A surface that mixes exposed aromatic rings, positively charged arginines and loop backbone poses a chemical problem: a binder has to cover the oily patches while giving the polar groups partners as good as the water they lose. The target here, a DUF3024 domain-containing protein from Actinomycetes, offers such a surface.

Target sequence: MKLANHEDIVQAIHDCREVVVEWRSQDDGGTIQRRRCAPMDYALSRRFHDQAPRYHFFDFESDSGWNHPLSLLSSQIERVEVLESTFDPAMFVTWDTRRSPWVLPRSTWGDHN

The starting binder is a helical miniprotein of 77 residues: SAGLTRREKARLLLRFMKTDIPERYRGHPLIRLALRMYRQAKAAGATDAQKEELFDQIFDIHPVDEDDLAALIERAQ

The two are predicted to dock like this:
């Protein structure tokens, strides 16, 4: 199920805008987590066969000290706020985006190989 | 890679990251991403379990079919 501001997130992907994602983490008793991320896609998971699309992000602010992908069902997300700050897709895209299974368009991301 | 679970694939990739990966494979898109993430996680003191979870997360975003992973690693060895 799409978030109410889905189209803003689609535009943020196109414009390479960072987002703040707030969500309920199952790992620590349902507390609200808040992280600065790059929005990446709204697509089915390749790891789960539940037919539920997820918002995929790249998390820049992990408490563990390393950046990582973050994939969330819309039901886990409290909100996504689009920021004026930008990201460089080359920080985490190591492959030719034209050959990617991306669902949402991102012609502005270019070739990062 | 027939029959490997996602967790087994993540473990396989982690074991591969711990080897001296041949230069010709360091340009492979999945290996480039995995090495970048592995180095960051290792420098931050991540456990093997945490690195396995990281690689499981990578499989949701990377374009290469995870079923090709075992074949890739086998050819590299």
């Amino acid at each position: 199920m799409k978030l109410a501001n889905h189209e803003d997130i689609v535009q943020a992907i196109h414009d390479c805008r960072e987002v703040v994602v707030e969500w309920r983490s199952q790992d620590d008793g349902g507390t609200i987590q808040r992280r600065r991320c790059a929005p990446m896609d709204y697509a089915l998971s390749r790891r789960f066969h539940d037919q539920a699309p997820r918002y995929h992000f790249f998390d820049f602010e992990s408490d563990s000290g390393w950046n990582h992908p973050l994939s969330l069902l819309s039901s886990q997300i409290e909100r996504v706020e689009v920021l004026e700050s930008t990201f460089d897709p080359a920080m985490f895209v190591t492959w030719d985006t034209r050959r990617s299974p991306w669902v949402l368009p991102r012609s502005t991301w270019g070739d990062h190989n | 890679s027939a029959g490997l679970t996602r967790r087994e694939k993540a473990r396989l990739l982690l074991r591969f990251m711990k080897t001296d990966i041949p230069e010709r494979y360091r340009g492979h898109p999945l290996i480039r991403l995995a090495l970048r993430m592995y180095r960051q996680a290792k420098a931050a003191g991540a456990t093997d379990a945490q690195k396995e979870e990281l690689f499981d997360q990578i499989f949701d975003i990377h374009p290469v079919d995870e079923d090709d992973l075992a074949a890739l690693i086998e050819r590299a060895q």

Every structure and binding outcome described here is computed, not measured. Each design edits the parent sequence, meaning the best binder so far, and is compared with it. Residues belong to the binder unless marked as the target's.

## Design 1: Arg36Val

Can a small hydrophobic residue replace an arginine in helix 2? With Arg36Val, computed binding goes down. Arg36 hydrogen bonds to the backbone of target Ala90 and Met91, whereas the valine variant cannot be placed reliably on the target. Valine's side chain has neither the reach nor the hydrogen bond donors of arginine, which probably accounts for the loss.

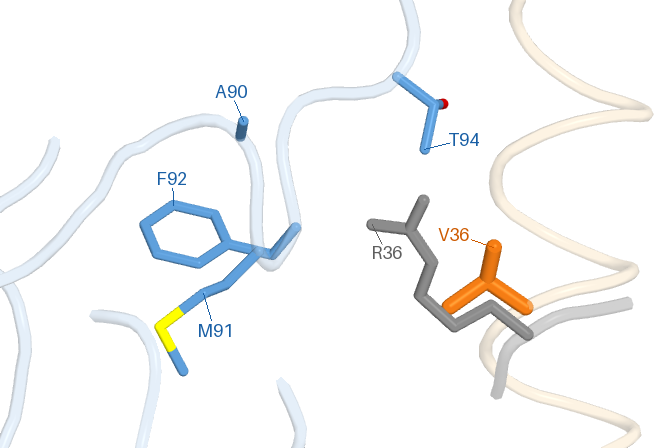
Arg36Val near target Ala90 and Met91, with the old side chain in gray, the new one in orange and target residues in blue. Dashes in these pictures mark polar contacts in a single prediction; a bond that most other predictions lack is treated as absent in the text.

## Design 2: Phe59Gln

What happens when a ring in helix 3 becomes an amide? Phe59Gln leaves computed binding about the same. Phe59 only grazes target Arg46, and Gln59 hydrogen bonds to that arginine through its own backbone, a contact that needs no particular side chain. The edit is not kept.

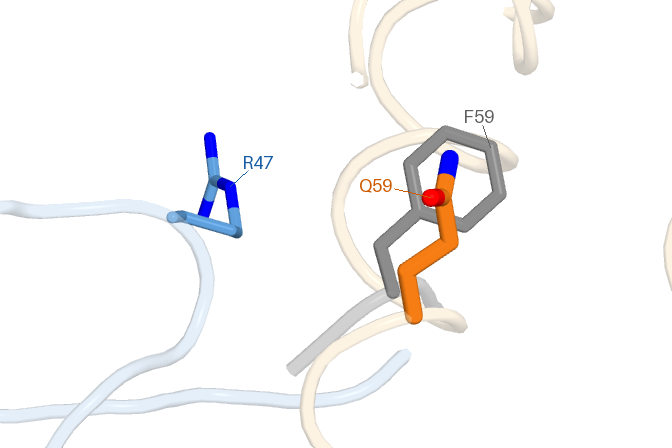
Phe59Gln, shown with target Arg47.

## Design 3: Asp60Arg

How does reversing the charge at position 60 play out? Asp60Arg is strongly disfavored by the calculation. Asp60 hydrogen bonds to target Ser45 and the backbone of target Arg46, and rests against target Arg47. The variant yields no trustworthy complex, plausibly because a long cation cannot reproduce those bonds and is repelled by the arginines.

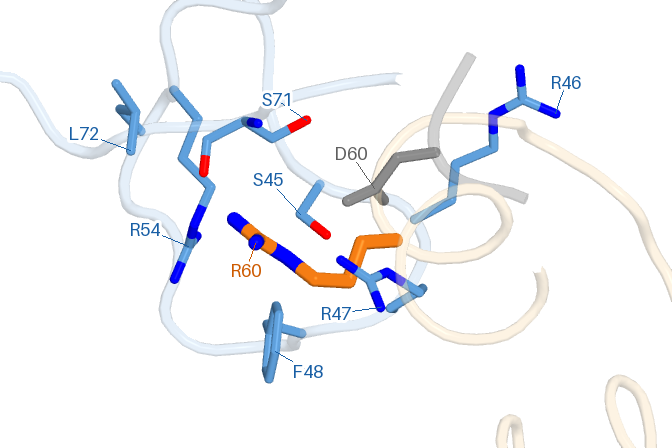
Asp60Arg laid onto the parent's pose, with target Ser45, Arg46 and Arg47.

## Design 4: Leu54Val

Does the length of the hydrophobic residue at position 54 matter? Leu54Val lowers computed binding. From helix 3, Leu54 lies against the rings of target Trp66 and His68. With valine the binder's placement is uncertain; a side chain one carbon shorter may fail to reach them.

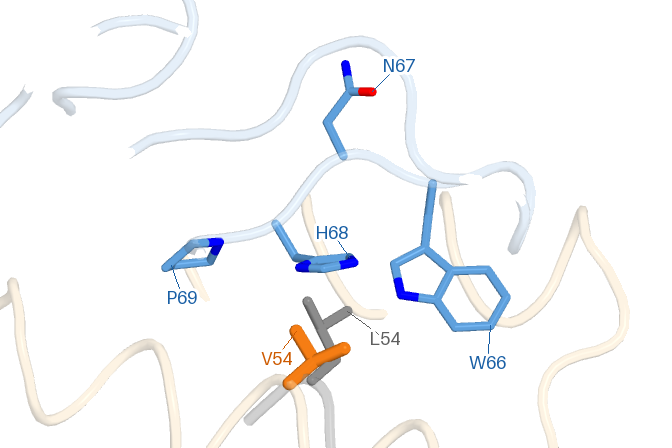
Leu54Val beside target Trp66 and His68.

## Design 5: Asp56His

What is the salt bridge at position 56 worth? Asp56His makes no real difference to computed binding. Histidine still touches target Arg47 but gives up the aspartate's salt bridge to it, and Ile58 loses contact with target Pro69. The ion pair seems to add little, perhaps because water competes for both charges. The parent sequence stays.

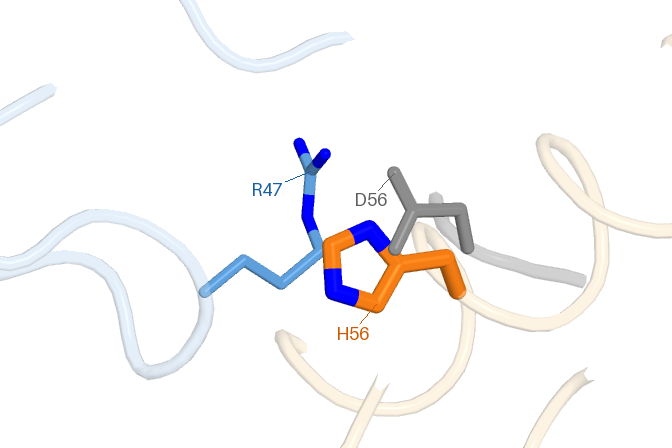
Asp56His next to target Arg47.

## Design 6: Ala41Lys

How does a long, charged side chain fare at position 41? Ala41Lys sends computed binding sharply down. The methyl group of Ala41, in helix 2, sits against target Trp66, and the lysine variant has no well-defined bound position. There is probably too little room beside the ring for lysine and the water its charge needs.

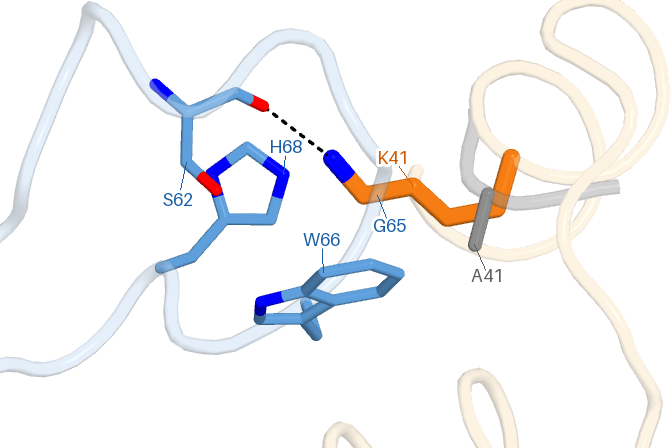
Ala41Lys with target Gly65, Trp66 and His68.

## Design 7: Pro63Glu

Would an acid suit the loop after helix 3? The calculation disfavors Pro63Glu. Pro63 nestles against target Trp95, Ser100 and Pro101, while the variant gives no dependable arrangement. Proline stiffens a loop and offers a nonpolar ring that suits tryptophan, so glutamate may forfeit both advantages.

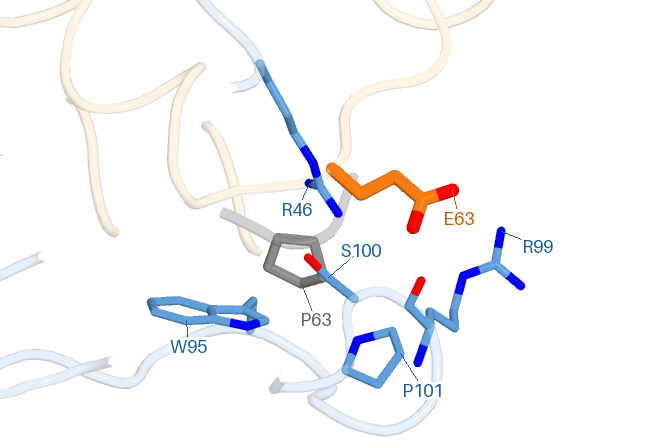
Pro63Glu near target Trp95, Ser100 and Pro101.

## Design 8: Ile61Gly

What follows from removing the side chain at the end of helix 3? Ile61Gly brings a large drop in computed binding. Ile61 makes hydrophobic contact with target Met40 and Pro69; with glycine, the prediction no longer settles on a complex. Glycine likely leaves a gap and may also loosen the helix.

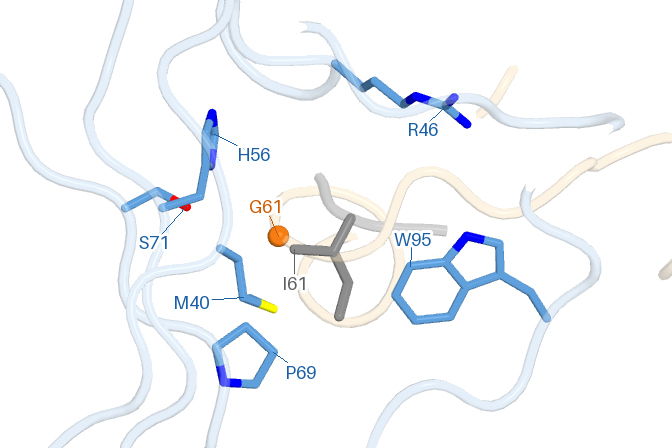
Ile61Gly among target Met40, Pro69 and Trp95.

## Design 9: Ala44Lys

How does a long, charged side chain fare at position 44? Ala44Lys sends computed binding sharply up and joins the parent sequence. Ala44, late in helix 2, touches target Gly65 and Trp66, while Lys44 touches only the glycine, so the contacts do not explain the gain. Unlike position 41, this spot may let the charged tip remain in water.

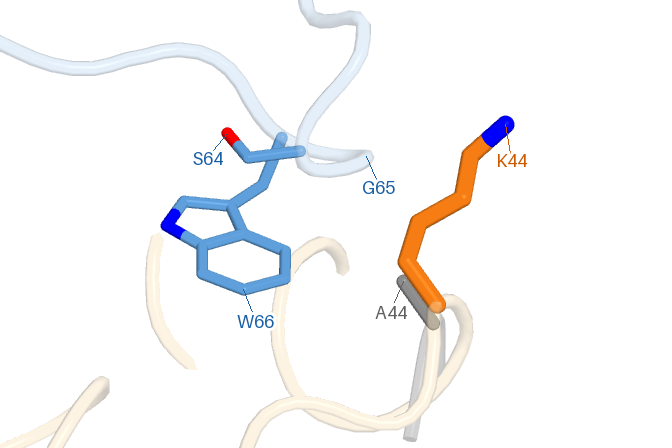
Ala44Lys with target Ser64, Gly65 and Trp66.

## Design 10: Arg32Met

Can an uncharged chain of similar shape stand in for Arg32 in helix 2? Arg32Met is disfavored by the calculation relative to the new parent sequence. Methionine still leans on target Thr94 but lacks arginine's hydrogen bond to that residue's backbone, and Leu33 loses its contact with the same threonine. The missing bond is a likely cause.

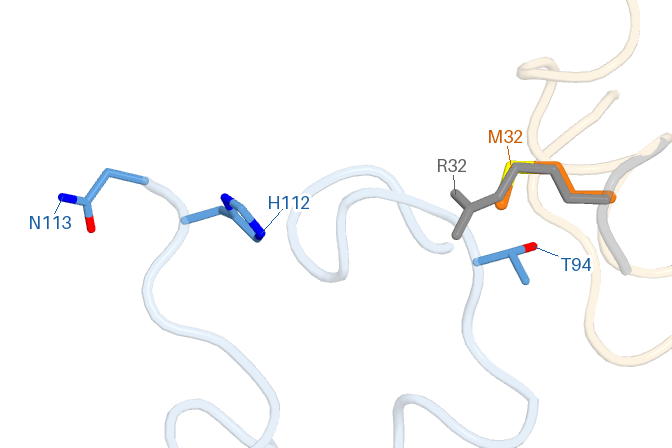
Arg32Met near target Thr94, His112 and Asn113.

## Design 11: Leu54Asn

What if position 54 keeps roughly its shape but turns polar? Computed binding falls steeply with Leu54Asn. Leucine covers target Trp66 and His68, whereas the asparagine variant cannot be positioned with confidence. Stripping water from an amide is costly, and these rings probably offer little in return.

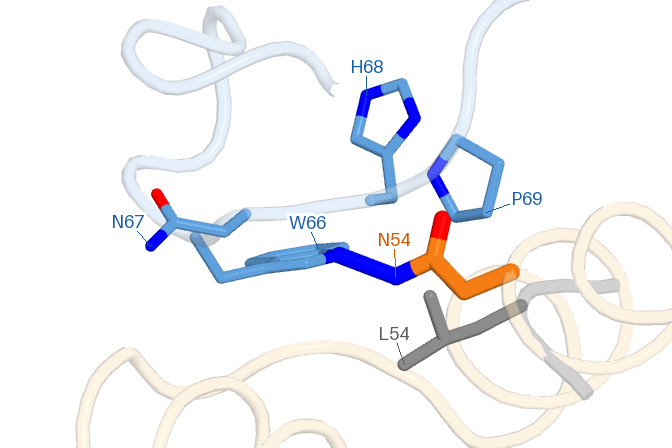
Leu54Asn beside target Trp66 and His68.

## Design 12: Gln40Leu

What about the opposite exchange, amide to hydrocarbon, in helix 2? Gln40Leu is heavily disfavored by the calculation. In the parent sequence, Gln40 lies along target Trp66 and Asn67 and hydrogen bonds to the latter's backbone. No reliable complex emerges with leucine, whose side chain cannot make that bond and might leave the backbone group without a partner.

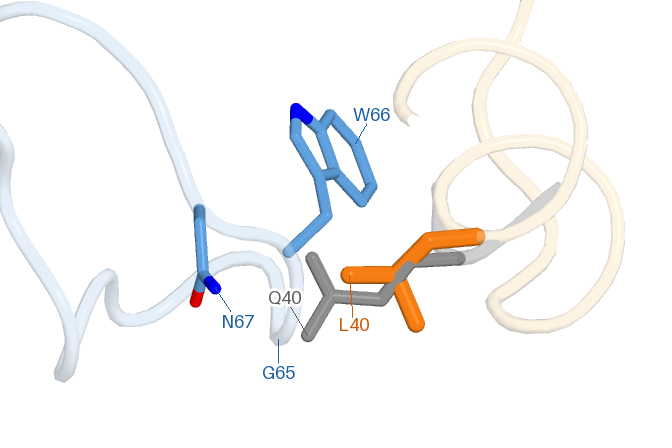
Gln40Leu with target Gly65, Trp66 and Asn67.

## Design 13: Asp60Trp

Does a large neutral ring suit position 60? With Asp60Trp, computed binding goes far down. Aspartate fits against the target loop from Ser45 to Arg47 and hydrogen bonds to it; the variant's placement is unresolved. Since tryptophan and arginine both fare badly, lost hydrogen bonds and added bulk are a likelier shared cause than repulsion alone.

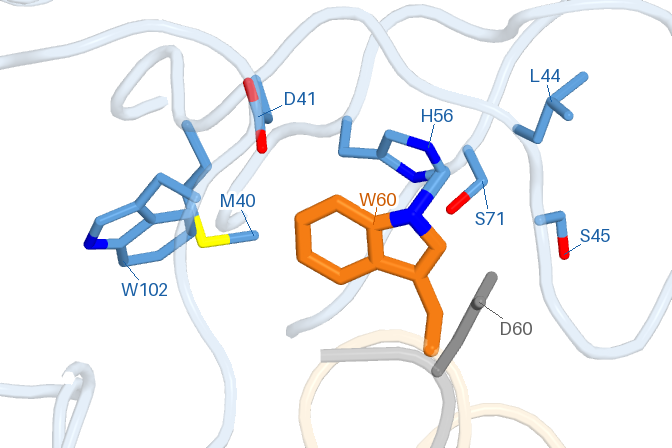
Asp60Trp laid onto the parent's pose, with target Ser45, His56 and Trp102.

## Design 14: Arg32Leu

How does a branched hydrophobic residue do at position 32? Arg32Leu reduces computed binding. Like methionine, leucine keeps contact with target Thr94 without bonding to its backbone. Together the two designs suggest that arginine's polar tip supplies something packing alone does not.

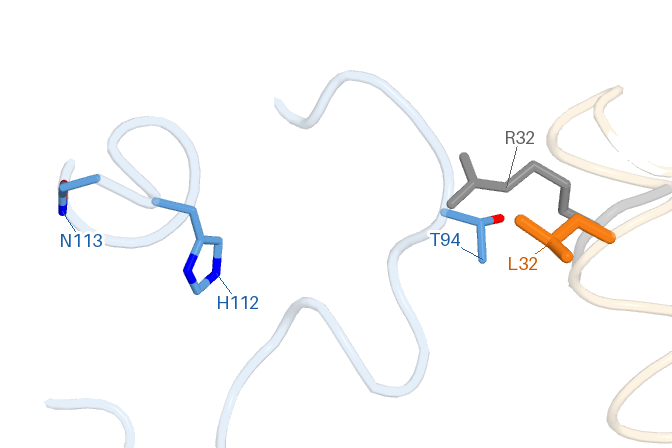
Arg32Leu near target Thr94, His112 and Asn113.

## Design 15: Gln40Tyr

Can a ring bearing a hydroxyl take over from Gln40? The calculation strongly disfavors Gln40Tyr and leaves its bound arrangement in doubt. Tyrosine can form hydrogen bonds, but its rigid ring holds the hydroxyl farther out. Glutamine may be the better shape for lying beside target Trp66 while bonding to the backbone of target Asn67.

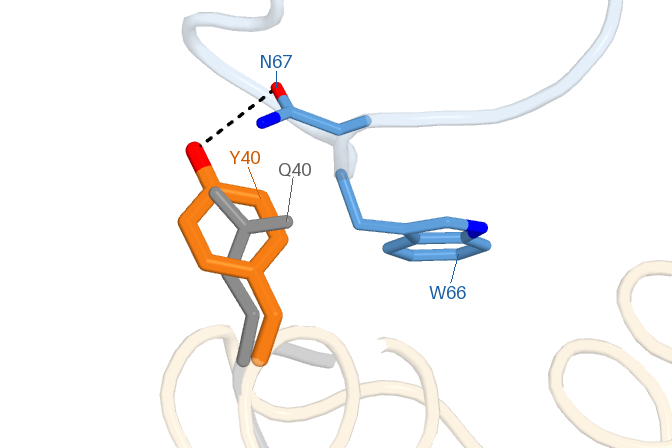
Gln40Tyr with target Trp66 and Asn67.

## Design 16: Leu54Gln

What does a longer amide do at position 54? Leu54Gln cuts computed binding severely, and no credible complex shows what replaces leucine's contacts with target Trp66 and His68. With valine and asparagine also disfavored, the position appears to need both nonpolar character and sufficient reach.

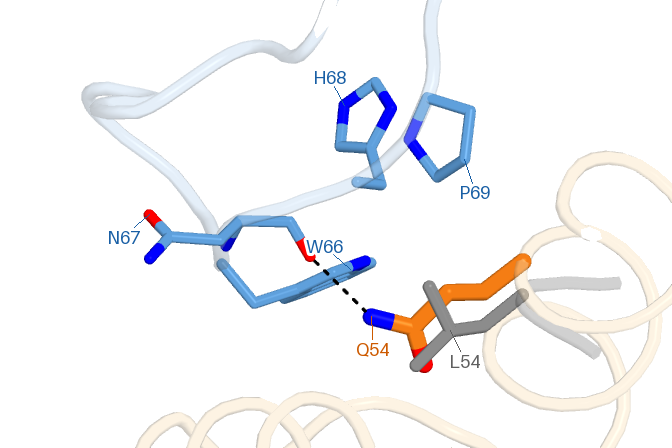
Leu54Gln beside target Trp66 and His68.

## Design 17: Val64Ile

Does one extra carbon matter in the loop after helix 3? Computed binding goes down with Val64Ile. Val64 has no consistent contact with the target, and isoleucine merely brushes target Arg46. These contacts leave the decline unexplained.

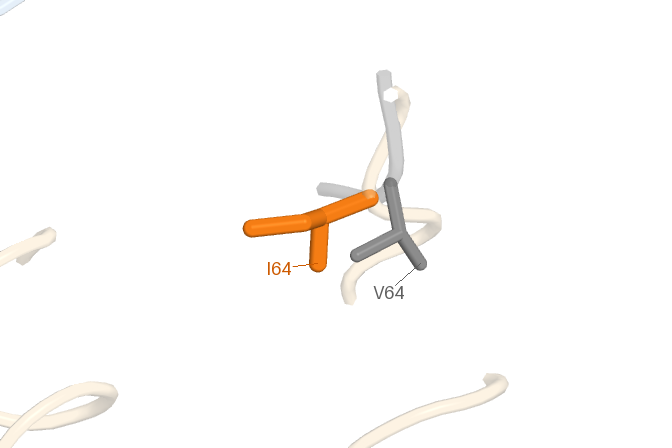
Val64Ile, with no target residue close enough to be drawn.

## Design 18: Phe59Leu

What happens when the ring at position 59 becomes a smaller hydrocarbon? Phe59Leu is favored by the calculation and is carried forward alongside Ala44Lys. In both parent and variant, the backbone here hydrogen bonds to target Arg46. The changes lie elsewhere: Lys44 gains contact with target Trp66, Gln57 gains a hydrogen bond to the backbone of target Pro69, and Leu33 loses touch with target Thr94. Leucine may subtly adjust how the helices sit. Removing the ring is probably not enough, since glutamine brings no gain in the starting binder.

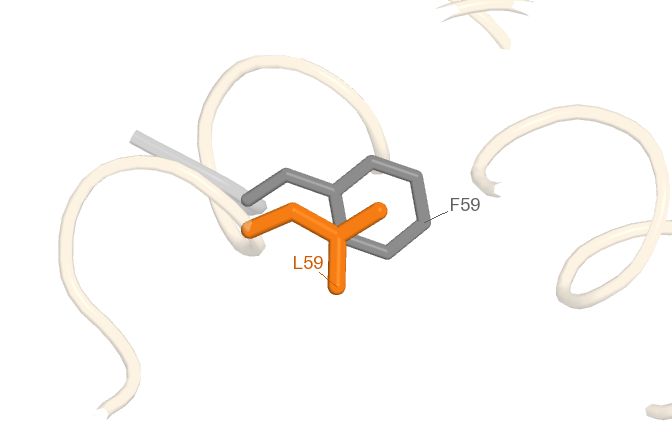
Phe59Leu, with no target residue near enough to appear.

## Design 19: Gln57Tyr

Would an aromatic side chain suit position 57 in helix 3? Gln57Tyr drives computed binding far down. Tyrosine still touches target Arg47 and Pro69, but trades glutamine's hydrogen bond to the proline's backbone for one to the arginine. Met37 also parts from target Asn67, and Ile61 from target Pro69, suggesting that the ring disturbs the surrounding fit.

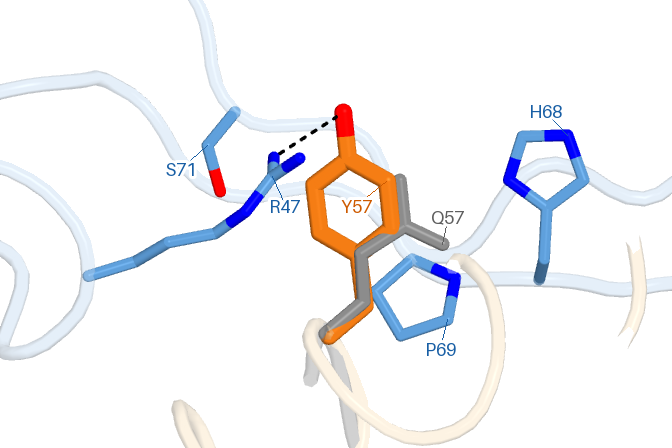
Gln57Tyr among target Arg47, His68, Pro69 and Ser71.

## What this target wants from a binder

The best design overall is Ala44Lys/Phe59Leu, with a confidently modelled interface and computed binding far above that of the start.

Its sequence: SAGLTRREKARLLLRFMKTDIPERYRGHPLIRLALRMYRQAKAKGATDAQKEELFDQILDIHPVDEDDLAALIERAQ

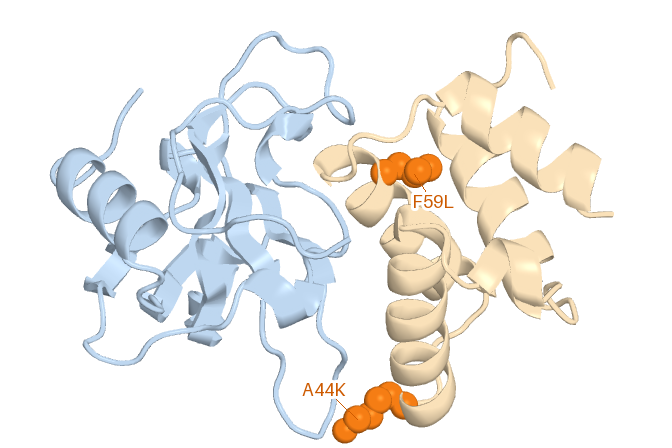
The whole final complex, with the target pale blue, the binder pale orange and the side chains of Ala44Lys/Phe59Leu as orange spheres.

The predictions favor closely fitted nonpolar residues on the target's hydrophobic patches: a small Ala41 against target Trp66, Leu54 across target Trp66 and His68, Ile61 on target Met40 and Pro69, and Pro63 on target Trp95. They also favor polar side chains that reach the target's backbone: Arg32 to target Thr94, Arg36 to target Ala90 and Met91, Gln40 to target Asn67, Gln57 to target Pro69, and a compact, acidic Asp60 to target Arg46.

The computed gains come from lysine at position 44 and leucine at 59, although direct contacts do not fully explain either. Position 56 tolerates histidine despite losing its salt bridge, while position 64 does better with valine than isoleucine. The predictions argue against shrinking the nonpolar contact residues or making them polar, and against replacing the backbone-bonding side chains with hydrophobic or bulky ones.